This note concerns a predicted thioesterase from Streptococcus henryi; the sequence used may be one domain of the protein.

Target sequence: MSIFIKHYHTNLEHSAQAMGSGTLQVLSTPSLVAFMENATLSAIEDKISNQETSVGTRMEINHLAASKIGNTIKVVVTEISNNGRQFLFTIEAYDDNKLIGTAKHTRVKVDIDRFLAKVN

Starting binder, a nanobody, numbered sequentially from its first residue: QVQLQESGGGLVQAGGSLRLSCAASGGKVRNYAMGWFRQAPGKEREFVAASSRGGGSTYYADSVRGRFTISRDNAKNTVYLEMNSLKPEDTAVYYCAASDSVGPPSSPAKGYDFWGQGTQVTVSS

The predicted pose of the binder on its target:
Amino acid sequence: MSIFIKHYHTNLEHSAQAMGSGTLQVLSTPSLVAFMENATLSAIEDKISNQETSVGTRMEINHLAASKIGNTIKVVVTEISNNGRQFLFTIEAYDDNKLIGTAKHTRVKVDIDRFLAKVN
Amino acid sequence: QVQLQESGGGLVQAGGSLRLSCAASGGKVRNYAMGWFRQAPGKEREFVAASSRGGGSTYYADSVRGRFTISRDNAKNTVYLEMNSLKPEDTAVYYCAASDSVGPPSSPAKGYDFWGQGTQVTVSS
């Protein structure tokens, strides 16, 4: 079952070589994580007020297969649970219908001004 | 899919000021990098200004730095371009653009996939 789907076009800047996380021109794990995190951010947009945002606190990922640069990655959020300010996500990623990754992710809803004041 | 509509263009005398608006629907501006571009007749479209995702950083073309300001109003889901000290060479159609690209951008002037229809700004001497 899918709750939210988003597609991500890949380019050379997403490669392991460009990111410095590996030596090959294939989709890097950090970039896949960024796509998955962006998908979860987008998936709860309607539950976040203009004074709020969500911040990630945990990401567990399995990067199961390589993808060529230039391919489009489909990220599917399959489950969202919400308890207070905390959101938990189950995520899958696909390259041309092939499962290339799975993840569990946690985001916390925060007040933007209050959060930034603590960081500065 | 985000849709963008510019407004606020018109005729203004050199030295004058004008504020353009870009209203968004189908997506929230806070989740996009937002940019303004312009195209004068017979010329290529050029970068004017950009605001990073979330509004944390702003960027300007050298030709408008110090005169133009990009800003956001998340409550109205709108992006603005405040243009001061206008010159005849600022005459162009101004376009609002959005990017939901993820990862490190190579340039604030590139990677925009969603575009408005444009609004005409004419600066008379």
């Amino acid at each position: 079952m899918s709750i939210f789907i988003k597609h991500y076009h890949t380019n050379l800047e997403h490669s392991a070589q460009a990111m410095g996380s590996g030596t090959l021109q294939v989709l890097s794990t950090p970039s896949l994580v960024a796509f998955m995190e962006n998908a979860t951010l987008s998936a709860i947009e309607d539950k976040i007020s203009n004074q709020e945002t969500s911040v990630g606190t945990r990401m567990e990922i399995n990067h199961l297969a390589a993808s060529k640069i230039g391919n489009t990655i489909k990220v599917v959020v399959t489950e969202i649970s919400n308890n207070g300010r905390q959101f938990l996500f189950t995520i899958e990623a696909y390259d041309d219908n092939k499962l290339i990754g799975t993840a569990k992710h946690t985001r916390v809803k925060v007040d933007i001004d209050r959060f930034l004041a603590k960081v500065n | 899919q985000v849709q963008l509509q510019e407004s606020g263009g018109g005729l203004v005398q050199a030295g004058g000021s004008l504020r353009l608006s870009c209203a968004a629907s189908g997506g929230k501006v806070r989740n996009y990098a937002m940019g303004w571009f312009r195209q004068a007749p017979g010329k290529e479209r050029e970068f004017v200004a950009a605001s990073s995702r979330g509004g944390g950083s702003t960027y300007y073309a050298d030709s408008v730095r110090g005169r133009f300001t990009i800003s956001r109003d998340n409550a109205k889901n709108t992006v603005y371009l405040e243009m001061n000290s206008l010159k005849p060479e600022d005459t162009a159609v101004y376009y609002c653009a959005a990017s939901d690209s993820v990862g490190p951008p190579s340039s604030p002037a590139k990677g925009y996939d969603f575009w408005g229809q444009g609004t005409q700004v004419t600066v008379s001497s």

No binding was measured for anything described here: the structures and the outcomes alike are computed predictions.

## Variant 1: D100→V

Now, when it came to D100→V, binding to the target was predicted to get much worse. The starting design therefore remained the incumbent. D100 sits in CDR3, where its negative charge formed a salt bridge with the target's K6. Valine carries no charge and cannot form that bridge, which probably accounts for much of the loss. The modelling did not settle on a reliable placement for the variant, so any contacts made by V100 are unknown.

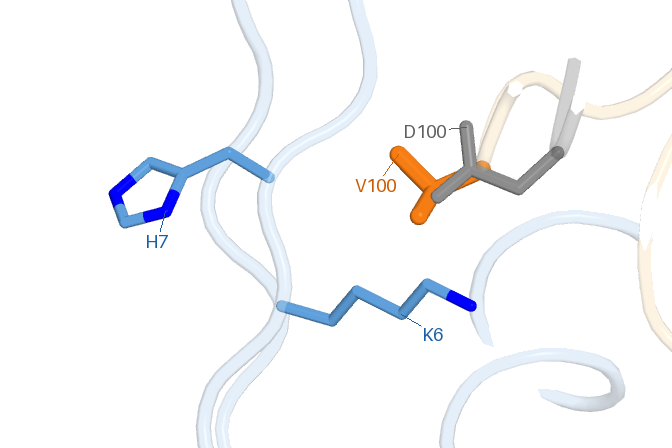
D100→V in CDR3, with the old aspartate in gray, the new valine in orange and the target's K6 and H7 in blue. These views use one predicted model apiece and draw its polar contacts as dashes; only those that persist from model to model count as bonds in the text.

## Variant 2: R30→G

For this binder, R30→G was predicted to hinder binding severely, and the incumbent was kept. R30 lies in CDR1. Its side chain hydrogen-bonded to the target's backbone at I48, S49 and E52, so one residue held three points along the same stretch. Glycine has no side chain with which to replace any of this, a likely reason for the drop. No dependable pose emerged for the variant.

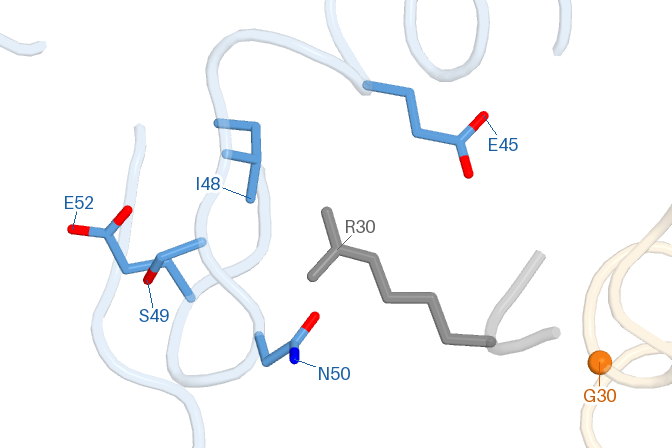
R30→G in CDR1, shown with the target's E45, I48, S49, N50 and E52.

## Variant 3: P105→H + S106→H

The P105→H + S106→H variant's predicted binding underperformed the incumbent, which was retained. Both residues belong to CDR3, and in the incumbent each made only marginal contact with the target's E13. After the change H105 was no closer to engaging E13, while H106 gained a hydrogen bond to it through its own backbone. That added bond did not bring a better prediction, and the contacts do not explain why. Because the two substitutions came together, the loss cannot be assigned to either one.

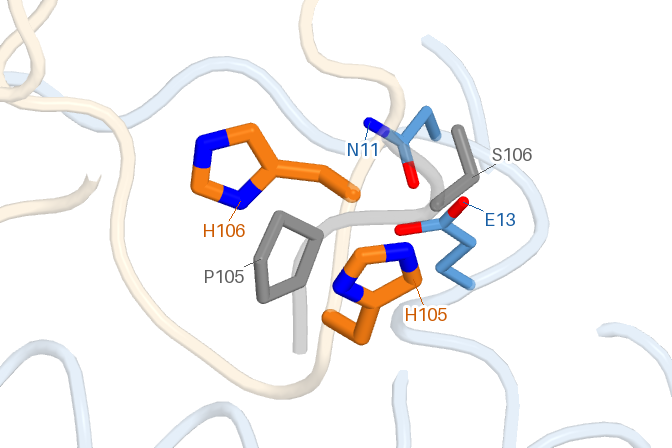
P105→H and S106→H in CDR3, shown with the target's N11 and E13.

## Variant 4: P104→L

For the P104→L variant, predicted affinity for the target fell steeply relative to the incumbent, and the substitution was dropped. P104, also in CDR3, rested against the target's M19. Leucine is apolar too, so a loss of greasy character is not the explanation. Proline's rigidity may matter here, since leucine leaves the loop backbone freer to move. This is only an inference, as the variant's position on the target could not be modelled with confidence.

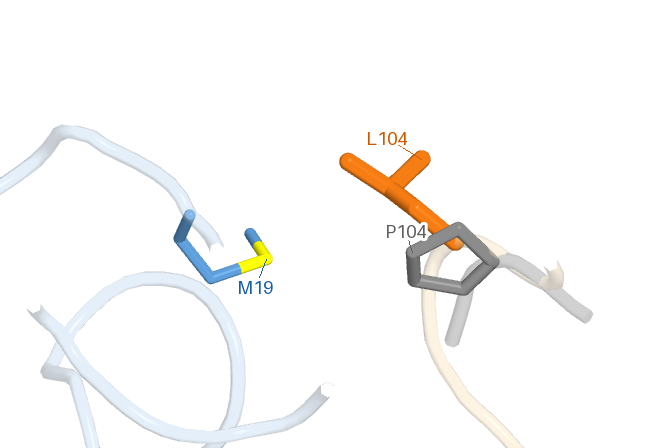
P104→L in CDR3, shown with the target's M19.

## Variant 5: V102→Q

Carrying V102→Q, the binder was predicted to bind far worse than the incumbent, which stayed in place. V102 is a central CDR3 contact. Its side chain packed against the target's Y8, A34, F35 and N38, and its backbone hydrogen-bonded to H14. Glutamine is longer than valine and polar, so it probably suits this largely apolar surface poorly. The model offered no trustworthy pose in which to see where Q102 would go.

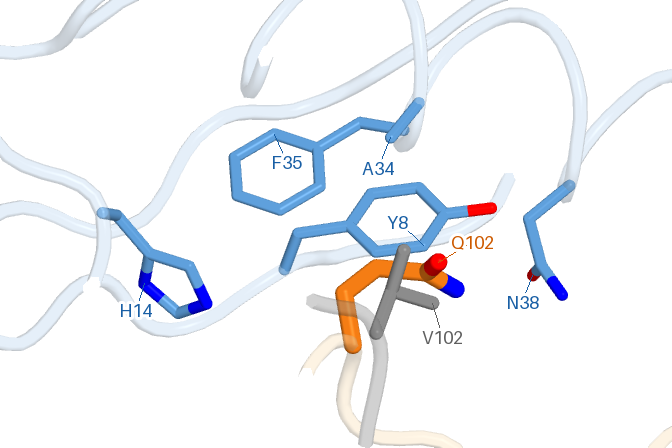
V102→Q in CDR3, shown with the target's Y8, H14, A34, F35 and N38.

## Variant 6: R53→G + S106→K

Variant R53→G + S106→K: predicted to be strongly destabilizing for binding. The incumbent did not change. R53, in CDR2, only grazed the target's N38, and S106, in CDR3, only grazed E13. On charge alone, a lysine near E13 might have been expected to help. With so little contact at either position beforehand, the interface does not explain so large a loss. The pair also leaves open which substitution was responsible, and the variant had no reliable pose.

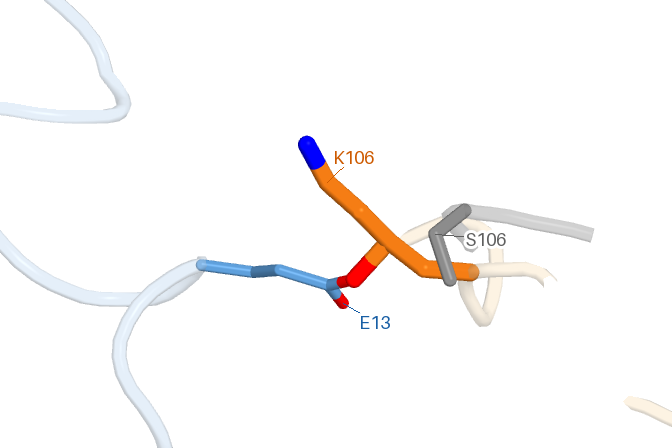
S106→K, one of the variant's two substitutions, shown with the target's E13.

## Variant 7: R30→E

Now, when it came to R30→E, predicted binding to the target got much worse, and the incumbent carried on unchanged. This was the CDR1 position whose arginine side chain hydrogen-bonded to the target's backbone at I48, S49 and E52. Glutamate reverses the charge and places it close to two acidic target residues, E45 and E52. Repulsion is a plausible cause, although the variant could not be placed confidently enough to show it.

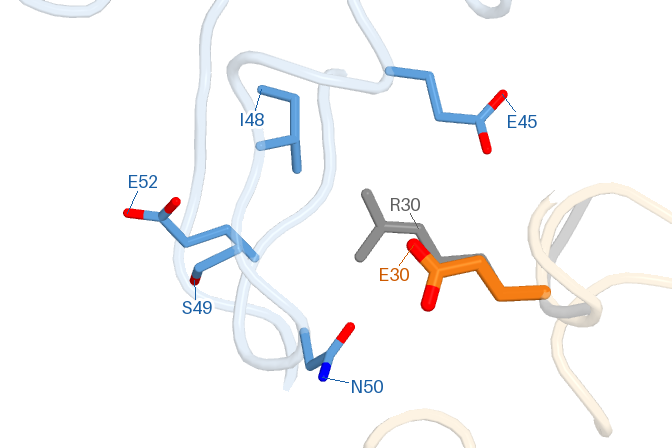
R30→E in CDR1, with the variant laid onto the earlier design's pose, beside the target's E45, I48, S49, N50 and E52.

## Variant 8: R53→E

For this binder, R53→E was predicted to hinder binding severely, so R53 was kept. In CDR2 this arginine made no more than a glancing contact with the target's N38. Losing that contact seems too small a change to account for the result. The substitution does swap a positive charge for a negative one, but no target partner for the arginine's charge was seen, so the cause remains open. Here too, the predicted complex was too uncertain to read new contacts from.

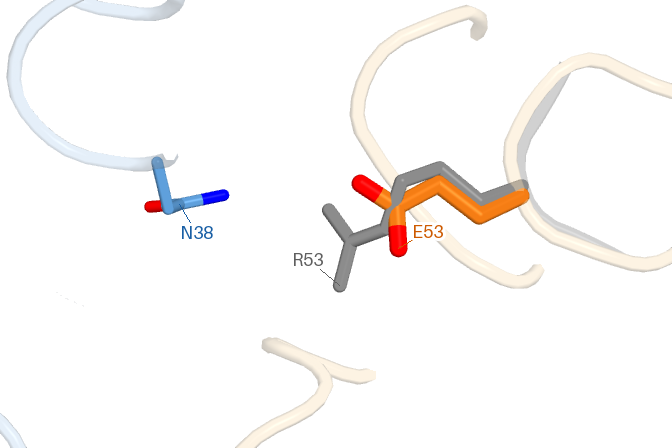
R53→E in CDR2, with the variant laid onto the earlier design's pose, beside the target's N38.

## Variant 9: P105→G

The P105→G variant's predicted binding underperformed the incumbent, and the substitution was not carried forward. P105 had brushed the target's E13 from CDR3, and G105 did just the same, so the listed contact was unchanged. The difference may lie in the loop itself: glycine is the most flexible residue and proline the most rigid. The earlier double variant with H105 had also given up this proline and had also been predicted worse, which fits but does not prove the point.

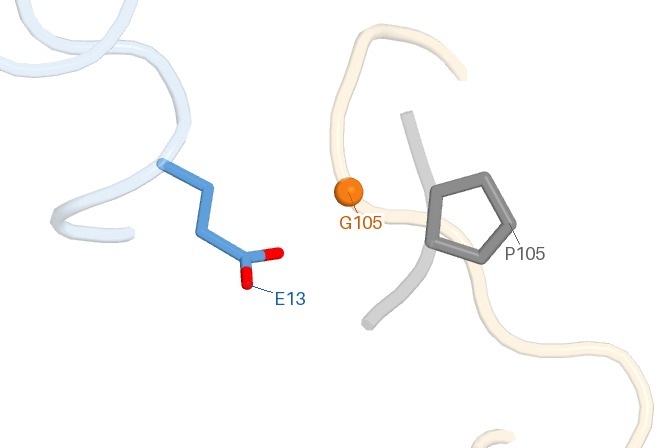
P105→G in CDR3, shown with the target's E13.

## Variant 10: V102→L + G103→F

For the V102→L + G103→F variant, predicted affinity for the target dropped far below the incumbent's, and neither substitution was kept. V102 packed on the target's Y8, A34, F35 and N38 and bonded to H14 through its backbone, while its CDR3 neighbor G103 lay at the edge of H14. Both replacements are apolar but larger, so crowding is a reasonable suspicion. Neither residue can be blamed separately, and there was no confident pose to inspect.

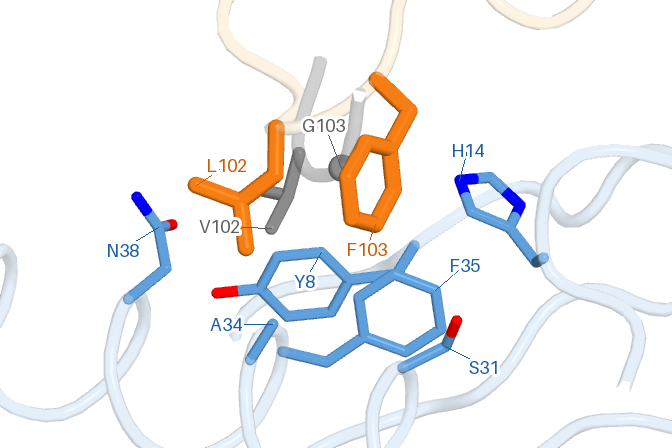
V102→L and G103→F in CDR3, shown with the target's Y8, H14, S31, A34, F35 and N38.

## Variant 11: G103→H

Carrying G103→H, the binder was predicted to bind far worse than the incumbent, which was left as it was. G103 had only a slight contact with the target's H14. Histidine is much bulkier than glycine and brings a second imidazole ring towards the one already there, without an opposite charge to attract it. That may be why it fitted badly, but the modelling did not yield a dependable arrangement.

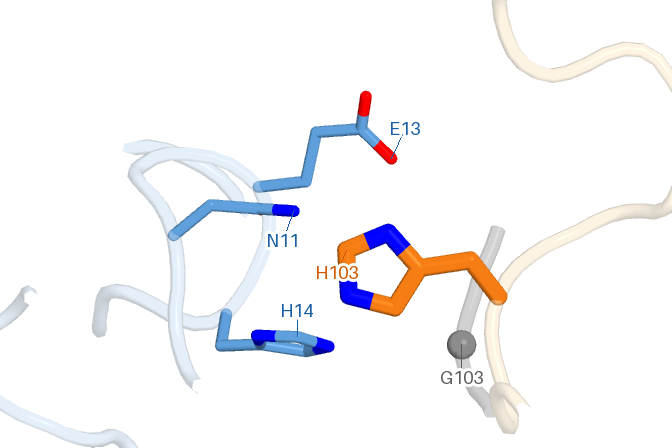
G103→H in CDR3, shown with the target's N11, E13 and H14.

## Variant 12: R30→H

Variant R30→H: predicted to be stabilizing for binding. It became the new incumbent. The arginine's hydrogen bonds to the target's backbone at I48, S49 and E52 were gone, and H30 packed on I112 instead. Nearby, the binder's K28 gained a side-chain hydrogen bond to the backbone of I48, and framework residue N74 gained one from its own backbone to N50. Histidine's flat ring can rest against an apolar isoleucine, which neither glycine nor glutamate at this position could match with a ring of its own.

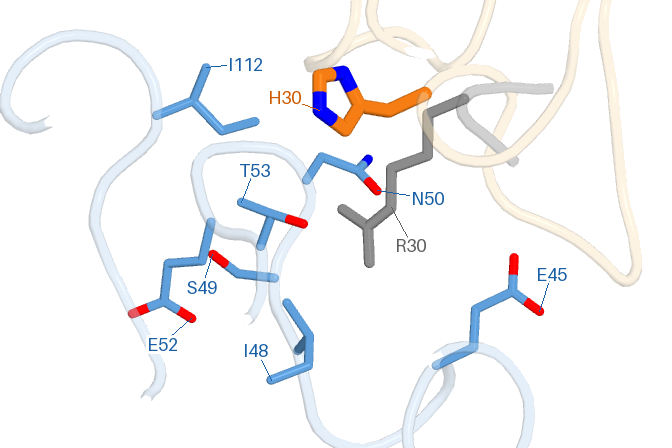
R30→H in CDR1, shown with the target's E45, I48, S49, N50, E52, T53 and I112.

## Variant 13: G103→D + P108→E

Now, when it came to G103→D + P108→E, predicted binding to the target got better, and both substitutions were carried forward. In CDR3, D103 formed a hydrogen bond with the target's H14, where glycine had offered no side chain. Aspartate is compact and acidic, a sensible partner for histidine. P108 had no steady target contact, and neither did E108.

Other contacts shifted. In CDR1, K28 now packed on S49, and Y32 both packed on E45 and hydrogen-bonded to it. In exchange, A75 lost its backbone bond to N50, and V102 lost its backbone bond to H14 and its packing on A34. The gain belongs to the pair, since neither substitution was tested alone.

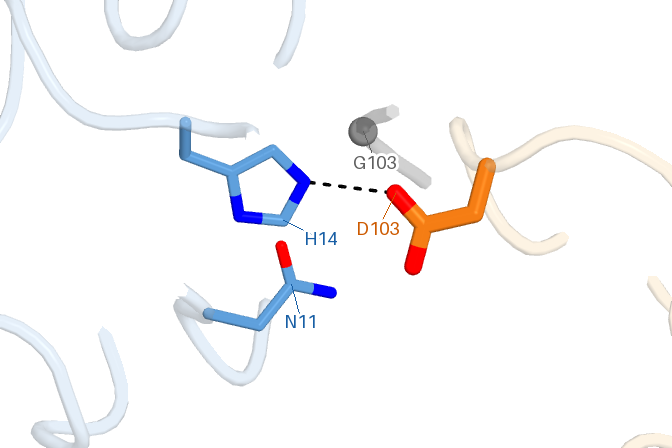
G103→D in CDR3, with the old binder laid onto the new pose, beside the target's N11 and H14.

## Variant 14: M34→I

For this binder, M34→I was predicted to help binding, and it joined the incumbent. Residue 34 is in CDR1 but had no steady contact with the target, either as methionine or as isoleucine. The one listed change was a loss: the binder's N31 no longer hydrogen-bonded to the target's E45. The contacts therefore do not explain the improvement. An indirect effect within the binder is possible, but nothing here shows one.

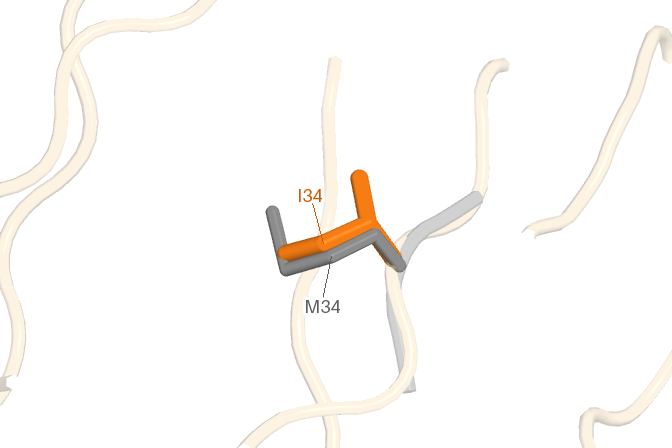
M34→I in CDR1, where no target residue lies close enough to be drawn.

## Variant 15: N31→I + R53→F

The N31→I + R53→F variant's predicted binding fell far short of the incumbent's, so N31 and R53 were both retained. In the incumbent, CDR1 residue N31 packed on the target's L41, and R53 in CDR2 had no steady target contact. Isoleucine might have been expected to suit L41, so the contacts do not account for the loss. The two effects cannot be separated, and the variant lacked a reliable pose. It was, however, another case in which replacing R53 accompanied a large predicted loss.

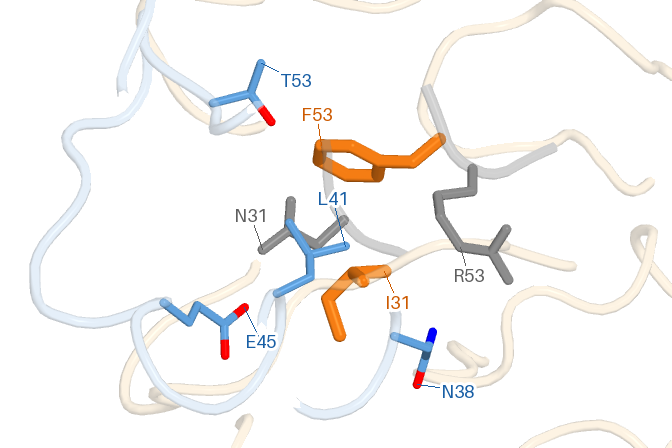
N31→I and R53→F, with the variant laid onto the earlier design's pose, beside the target's N38, L41, E45 and T53.

## Variant 16: K28→E + Y32→M

For the K28→E + Y32→M variant, predicted affinity for the target fell far below the incumbent's, and the incumbent stood. Both CDR1 residues had engaged E45. K28 packed on E45, S49 and N50, bonded to E45 through its backbone, and reached the backbone of I48 with its side chain. Y32 packed on E45 and hydrogen-bonded to it. Glutamate at 28 would set one negative charge near another, a likely source of trouble, although the share due to losing tyrosine is unknown. No confident pose was available.

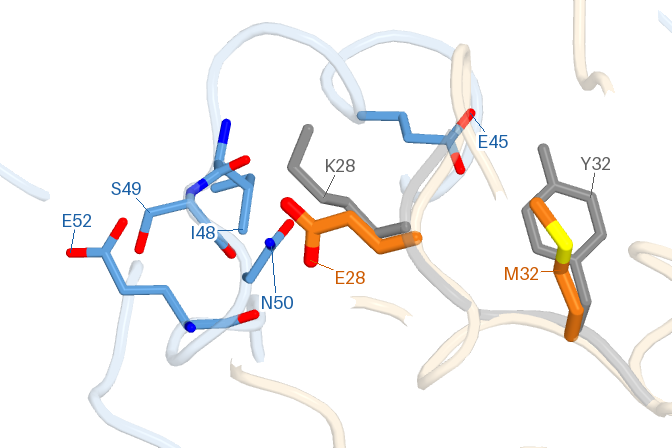
K28→E and Y32→M in CDR1, with the variant laid onto the earlier design's pose, beside the target's E45, I48, S49, N50 and E52.

## The final design

The best design overall was the M34→I variant, which also carried R30→H, G103→D and P108→E. It was predicted to bind far better than the starting design, with a confidently modelled interface.

Final sequence: QVQLQESGGGLVQAGGSLRLSCAASGGKVHNYAIGWFRQAPGKEREFVAASSRGGGSTYYADSVRGRFTISRDNAKNTVYLEMNSLKPEDTAVYYCAASDSVDPPSSEAKGYDFWGQGTQVTVSS

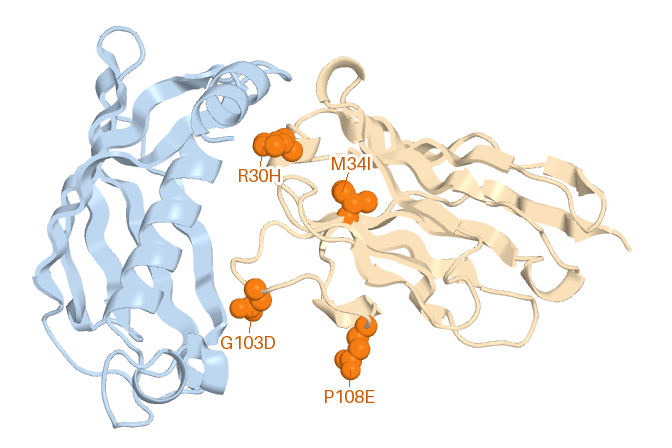
The whole final complex, with the target in pale blue, the binder in pale orange and the side chains that differ from the start as orange spheres.

## What this target wants from a binder

The predictions favor a CDR3 that keeps an acidic residue at 100 for the target's K6 and a compact, apolar valine at 102 against Y8, F35 and N38. Glutamine at 102 was predicted to fare badly, as was leucine when paired with F103. At 103, aspartate suits H14, though its benefit was seen only alongside E108; histidine there is best avoided. Prolines at 104 and 105 are worth keeping.

In CDR1, the predictions favor histidine at 30, beside I112, over arginine, and disfavor glycine or glutamate. K28 and Y32 together serve the E45 to N50 stretch, and an acidic residue at 28 looks risky, although it was tried only with Y32 also replaced. N31 is safer left alone, on similarly shared evidence. Isoleucine at 34 is favored without a visible reason. R53 also merits caution: every variant that replaced it was predicted far worse, though its contacts do not say why.